A histidine, the amino acid for which histidine phosphotransfer (HPt) domains are named, marked one edge of the binding site on the target, an HPt domain-containing protein from a Gammaproteobacteria bacterium. The rest of the site was mostly helical, with hydrophobic side chains bordered by acidic ones.

Target sequence: MTSTTPTGIDLELFTEMQELMEEEFSPLVETYLEDTPKLLAEINNAVASDSVDLSALASAAHQLKSTSASLGFTDLEKHAETMERIGLATIAGDPAPSYQAAQLSYSQLRLFLEGHLT

Starting minibinder, 81 residues: RGRFLAELEAFFARERREAEGDDEDVLRFYQRTLLRSFVAKVDDDDDGDDEEEERLARRLERKIRRLRRFNERRRRRRRRQ

A model of the two together, with the target as the first chain:
Amino acid sequence: MTSTTPTGIDLELFTEMQELMEEEFSPLVETYLEDTPKLLAEINNAVASDSVDLSALASAAHQLKSTSASLGFTDLEKHAETMERIGLATIAGDPAPSYQAAQLSYSQLRLFLEGHLT
Amino acid sequence: RGRFLAELEAFFARERREAEGDDEDVLRFYQRTLLRSFVAKVDDDDDGDDEEEERLARRLERKIRRLRRFNERRRRRRRRQ
């Protein structure tokens, strides 16, 4: 099976983290896979309100951006940054397209990460 | 025996307070992972003595400090991009 998503992951950074974490790397991946769906659900709830909850959006998006960046998940980091900036009112815009892109990016990352669990 | 868990949690909390800006959330992510690993290893060893538990706690304390410095370097490189 050929991979179609290596451009959204900084593999050098990912490998550095794997080496640094040693035996805690698998638990790190498991924690990420547990936390990230919850953050995406918080973002969805914030976006789905008739009046977008900008504070909740910024908070959840910041957490998603930070954890994704630490593992080299650059596409997800980028979408999370856009949503964070909308939540902070630094830029104007509808966060829904960025949420959809983040969800798609995460579903691809989940498959990648499940292949790296040891 | 819960003493070393509490000491580890207190150490992690101090490291978070000393972290700059965006690093707090990343440190919480790392620390949650390391605490889960600590608890799992301690629970798996009914005969574990205080020395083994202490060695594990000190190893994880050192690891969180290395992770913090790694993240600081990564953040500086990212800003230059």

All structures were predicted, and every effect reported here rests on a computed assessment of the interface rather than a measurement. The binder engaged the target mainly through helices 2 and 3. Each mutant was made from, and compared with, the incumbent, the best design up to that point.

## Mutant 1

D22N, F29I, K41N and L67E together ranked far lower than the starting design. No reliable pose emerged, so new contacts could not be assigned. Binder Leu67 had lain against target Met17, Leu20 and Met21, probably a poor setting for a charged glutamate. The mutant also gave up aromatic Phe29 and the salt bridges of Lys41.

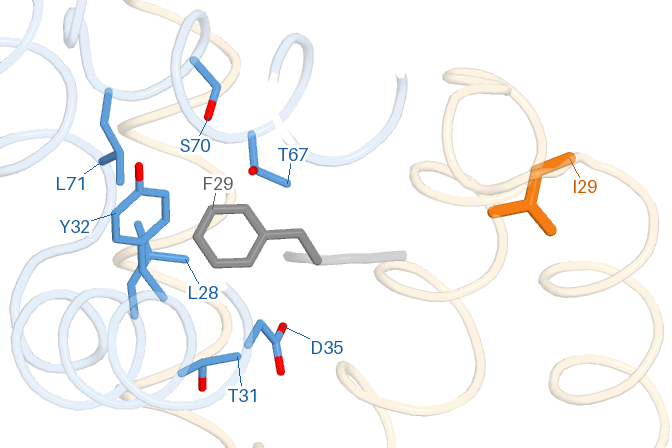
F29I overlaid on the earlier pose near target Leu28, Thr31, Tyr32 and Thr67, with the old side chain gray, the new one orange and target residues blue. Here and below, any dashes link polar atoms that lie close in one sampled model; the discussion ignores those that don't recur across predictions.

## Mutant 2

The set T33P, R59F, F70L and R78I was predicted to destabilize the complex severely. Proline in helix 2 lost the hydrogen bond to target Thr31, and leucine in helix 3 fell short of target Leu20. Both arginine replacements removed salt bridges to target glutamates.

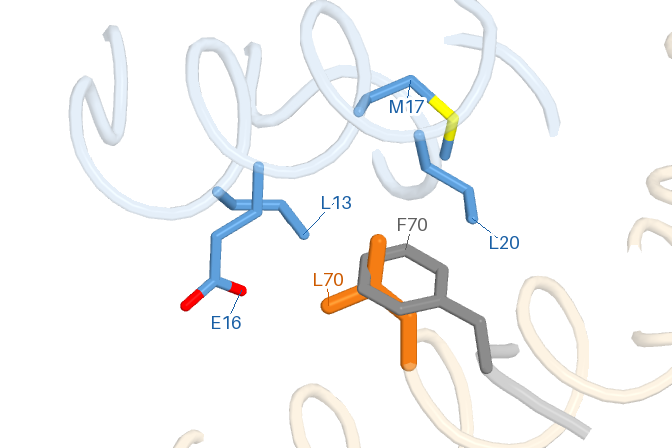
F70L with target Leu13, Glu16, Met17 and Leu20.

## Mutant 3

With T33Y and F70V, predicted binding was much weaker. Tyrosine reached target Met21 and Glu24 but gave up the Thr31 hydrogen bond. Valine retained only target Glu16, leaving Leu13, Met17 and Leu20, so lost hydrophobic coverage may have outweighed the tyrosine's reach.

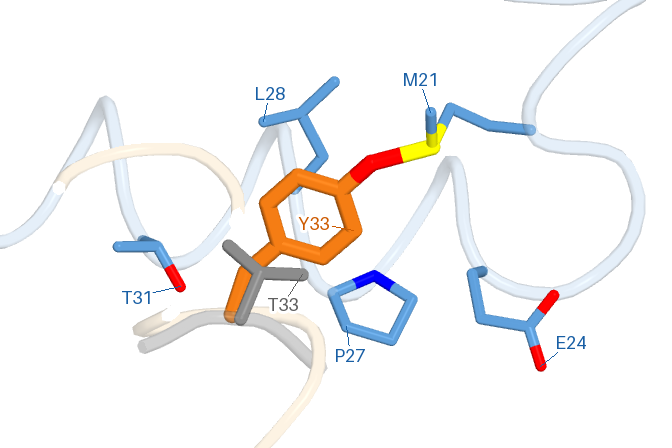
T33Y with target Met21, Glu24, Pro27, Leu28 and Thr31.

## Mutant 4

D25E with F29N underperformed in silico. Binder Phe29 in helix 2 had nestled among target Leu28, Thr31, Tyr32, Thr67 and Leu71. Asparagine exchanged that packing for a hydrogen bond to target Ser66, which the new glutamate also contacted. These additions apparently could not repay vacating the pocket.

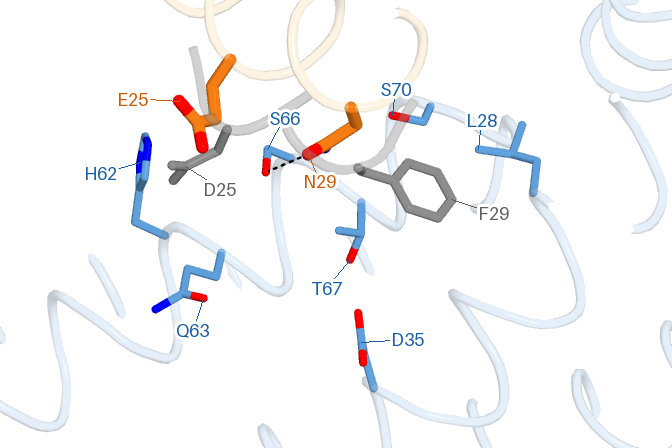
F29N and D25E near target Leu28, His62, Ser66 and Thr67.

## Mutant 5

R66T and R78V, both in helix 3, left the ranking essentially unchanged, and the incumbent was retained. Threonine settled against target Leu20, which arginine had only grazed, while valine lost the salt bridge to target Glu77. That bridge was probably dispensable, unless the effects cancelled.

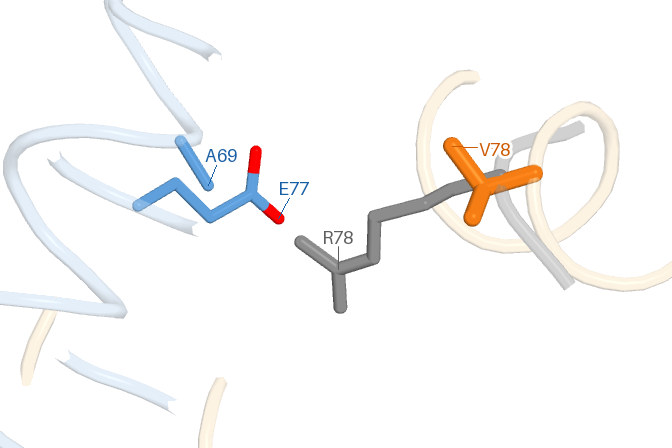
R78V near target Ala69 and Glu77.

## Mutant 6

Combining F29S, L60Y, L67Q and R74S was predicted to diminish binding sharply. Ser29 left the helix 2 pocket nearly empty, and Gln67 kept only target Met17. Ser74 merely brushed target Leu13, and Tyr60 stayed peripheral. Polar residues at two hydrophobic anchors were the likeliest cause.

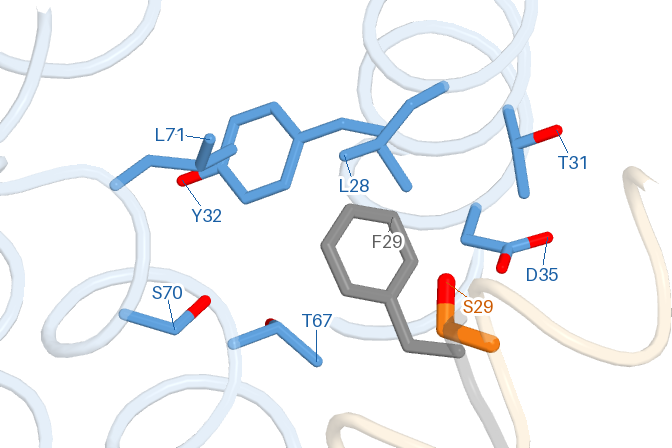
F29S with target Leu28, Thr31, Tyr32, Thr67 and Leu71.

## Mutant 7

L34Y, R59A, R74I and R78K produced a steep fall in rank. Alanine abolished salt bridges to target Glu23 and Glu24, and isoleucine kept target Leu13 but not Ala69 or Ser70. Binder Tyr30 also lost its packing on target Met17 and Ser70. Tyrosine's added contact with target Met21 and lysine's preserved Glu77 bridge evidently did not compensate.

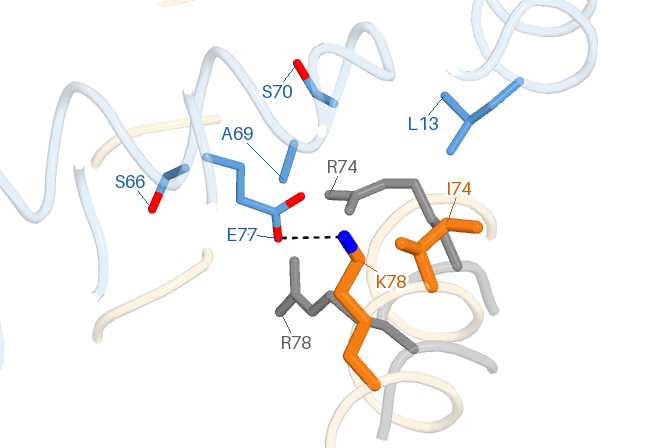
R74I and R78K near target Leu13, Ala69, Ser70 and Glu77.

## Mutant 8

The mutant carrying D22N, R66P, L67N and R74Q underperformed badly in silico. Asn22 left target His62, and Asn67 and Gln74 only skimmed their predecessors' partners. Pro66 contacted target Leu20, but proline lacks a backbone amide hydrogen and may have distorted helix 3.

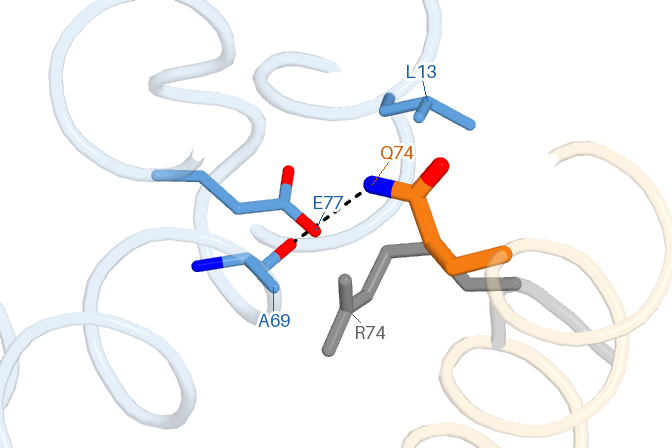
R74Q near target Leu13, Ala69 and Glu77, with the old binder overlaid on the new pose.

## Mutant 9

V26A plus R74E was predicted to stabilize the complex, and both replacements were carried forward. Alanine largely withdrew from target Ser66 and Ser70, while binder Phe29 gained packing on Ser70 and Tyr30 a hydrogen bond to it. The smaller side chain may have let helix 2 seat more closely. Glu74 kept target Leu13 but approached the like charge of Glu16, so its contacts did not explain the gain.

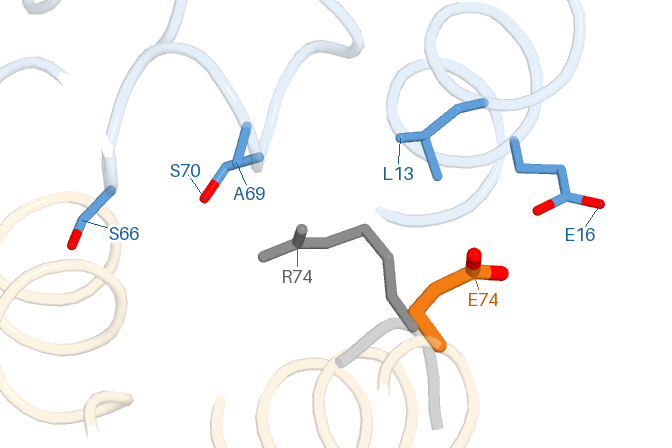
R74E near target Leu13, Glu16, Ala69 and Ser70.

## Mutant 10

D25T, R32M, K63Y and L67H ranked far below the new incumbent. Binder Lys63 had bridged target Glu22 and Glu24 and hydrogen-bonded to the Met21 backbone. Tyr63 and His67 each rested only on target Leu20, and Met32 dropped the bridge to target Asp35. These losses probably overwhelmed threonine's new hydrogen bond to target His62.

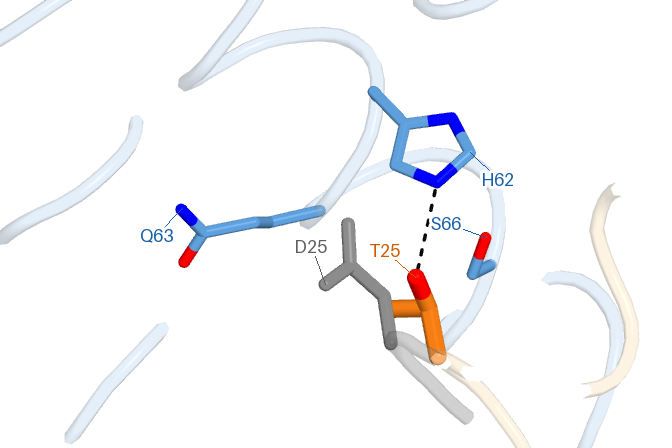
D25T with target His62, Gln63 and Ser66.

## Mutant 11

Y30N, R66M, F70I and R77Y were together predicted to bind more weakly. Asn30 kept the hydrogen bond to target Ser70 but lost packing there and on Met17, while Ile70 held only target Glu16. Met66 gained target Leu20, and Tyr77 found no stable partner. Removing two rings from target Met17 plausibly drove the decline.

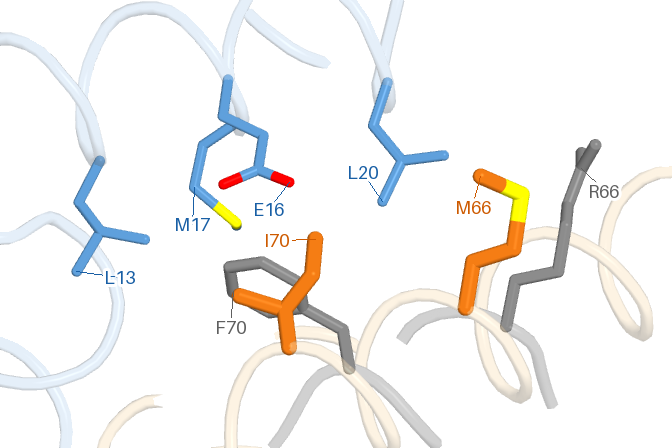
F70I and R66M with target Leu13, Glu16, Met17 and Leu20.

## Mutant 12

A large drop in rank followed D22N, F29I, F70M and R78G. Isoleucine kept much of the pocket but lost target Ser70 and Leu71, methionine missed target Leu20, and glycine lost the Glu77 bridge. Asn22 gained contacts with target His62 and Ser66. These modest shifts did not fully explain the drop, although isoleucine and especially glycine suit helices less well than the residues they replaced.

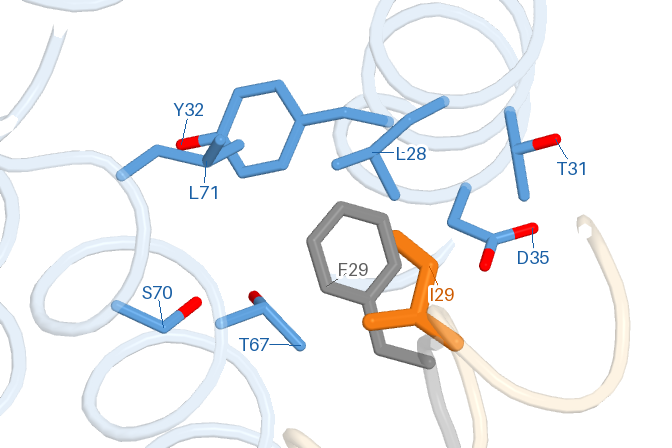
F29I with target Leu28, Thr31, Tyr32, Thr67, Ser70 and Leu71.

## Mutant 13

F29Q, R32H, R36T and R59L were predicted to destabilize the complex greatly. Glutamine lost target Tyr32, Ser70 and Leu71. The three arginine replacements erased their salt bridges to target Asp35, Glu34, Glu23 and Glu24, presumably costly on so acidic a surface.

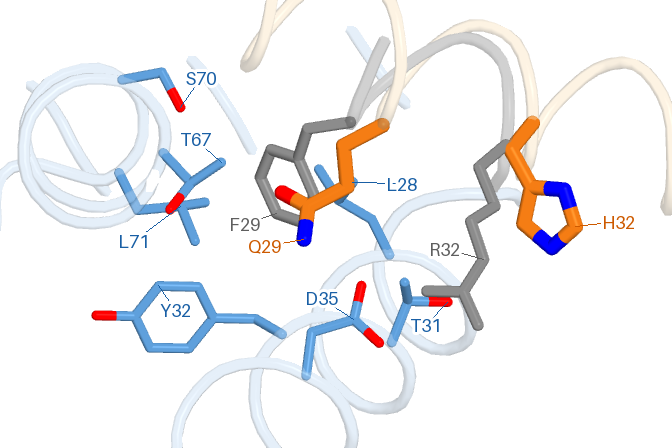
F29Q and R32H near target Leu28, Thr31, Tyr32 and Asp35.

## Mutant 14

D23V, D25P, F29L and Y30F outperformed the incumbent in silico, and all four were carried forward. Leu29 held target Leu28, Thr31, Tyr32 and Thr67, while Phe30 traded the Ser70 hydrogen bond for packing on target Leu28. Pro25, near the start of helix 2 where proline is readily tolerated, lay against target Gln63 and Ser66, and Val23 grazed Ser66.

New backbone hydrogen bonds linked binder Gly21 to target His62, and binder Asp22 and Ala26 to target Ser66. Closer seating of this end of the helix could explain the gain, though no replacement was tested alone.

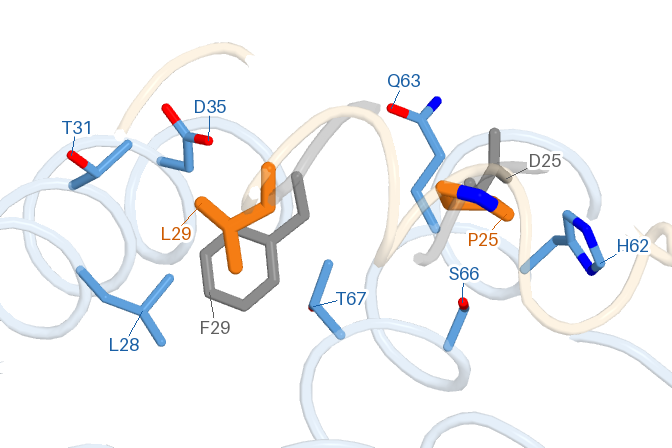
F29L and D25P with target Leu28, Thr31, Gln63, Ser66 and Thr67.

## Mutant 15

Pairing D22N with L34K ranked far lower, and the complex could not be placed with confidence. Binder Asp22, in the loop before helix 2, had bonded to target Ser66 through its backbone, and Leu34 had rested on target Glu24. Those contacts did not explain the collapse, although aspartate may help cap the helix.

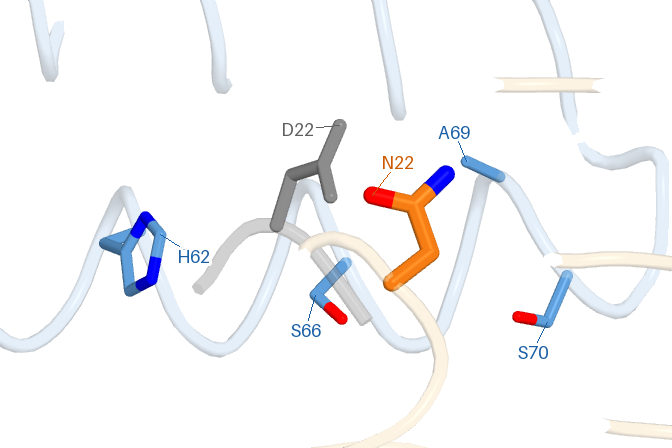
D22N overlaid on the earlier pose near target His62, Ser66, Ala69 and Ser70.

## Mutant 16

L34N with L67Y was predicted to diminish binding substantially. Asparagine nearly lost target Glu24. Tyrosine kept leucine's partners and added a hydrogen bond to target Ser70, but binder Phe30 shifted from target Met17 to Met21 and Arg75 lost its own Ser70 bond. The larger ring may have crowded its neighbours.

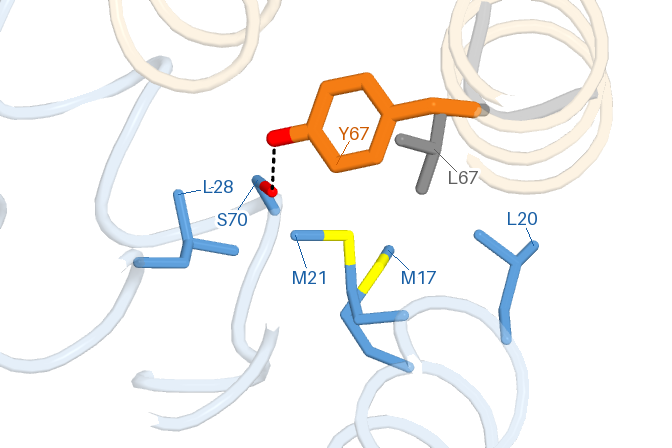
L67Y with target Met17, Leu20, Met21 and Ser70.

## Mutant 17

F30W, R32Q, R36K and R75Y fell well below the incumbent in rank. Tryptophan added packing on target Leu71 and a Ser70 hydrogen bond. However, the arginine replacements forfeited bridges to target Asp35 and Glu34 and hydrogen bonds to Ser66 and Ser70. Even lysine failed to hold Glu34, suggesting that charge alone was insufficient.

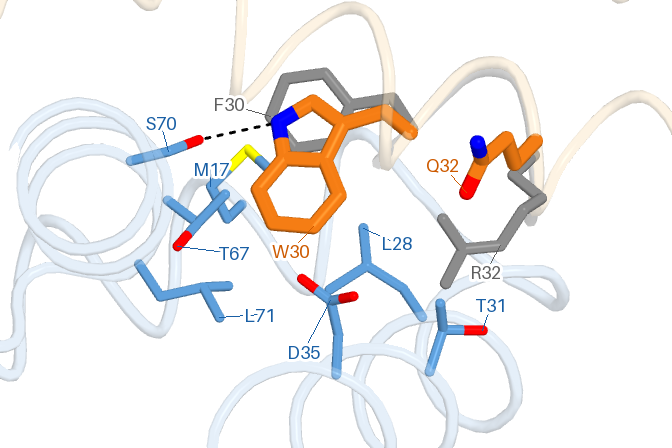
F30W and R32Q near target Met17, Leu28, Asp35, Ser70 and Leu71.

## Mutant 18

Predicted binding weakened sharply with E9R, V23D, P25A and N71F. Ala25 lost target Ser66, and Phe71 packed on target Ser70 in place of a hydrogen bond. Binder Arg75 lost its bonds to both serines, suggesting a disrupted polar network. Arg9 stayed off the interface, and Asp23 remained marginal.

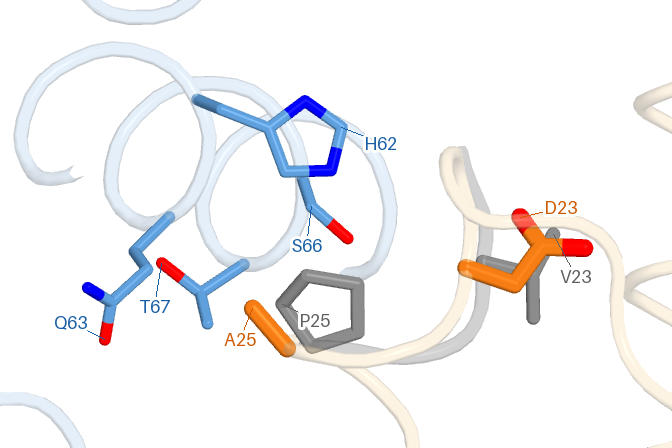
P25A and V23D near target His62, Gln63, Ser66 and Thr67.

## Overall result

Mutant 14 was the best design, ranking higher than the start with a confidently predicted interface. It carried D23V, D25P, V26A, F29L, Y30F and R74E.

Final sequence: RGRFLAELEAFFARERREAEGDVEPALRLFQRTLLRSFVAKVDDDDDGDDEEEERLARRLERKIRRLRRFNERERRRRRRQ

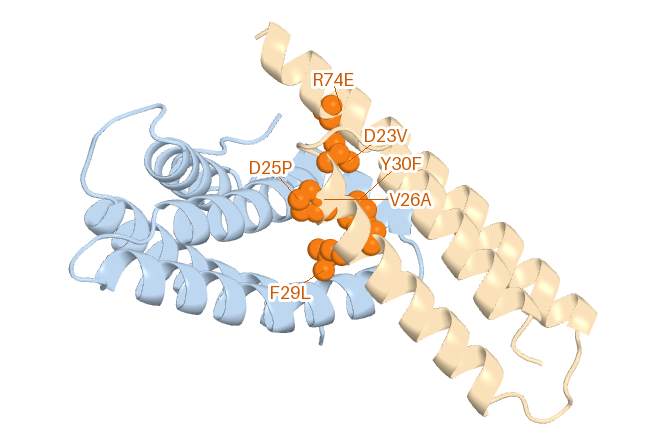
The final complex, with the target pale blue, the binder pale orange and side chains that differ from the start as orange spheres.

## What the target favored

Although the replacements were tested only in groups, the predictions favored a hydrophobic centre: leucine or phenylalanine at binder position 29 against target Leu28 and Tyr32, with Phe30, Leu67 and Phe70 covering target Leu13, Met17, Leu20 and Met21. Binder Thr33 and Leu34 were also best retained.

At the acidic rim, they favored binder Arg32 and Arg36 facing target Asp35 and Glu34, and Lys41, Arg59 and Lys63 facing target Glu22 to Glu24. Binder Arg78 appeared optional. Near target His62, Ser66 and Ser70, they favored Asp22, compact Pro25 and Ala26, and hydrogen bonds from Asn71 and Arg75.

The modelled results argued against polar residues at position 29, replacing Leu67, shrinking Phe70, placing proline in mid-helix and stripping basic residues from the rim.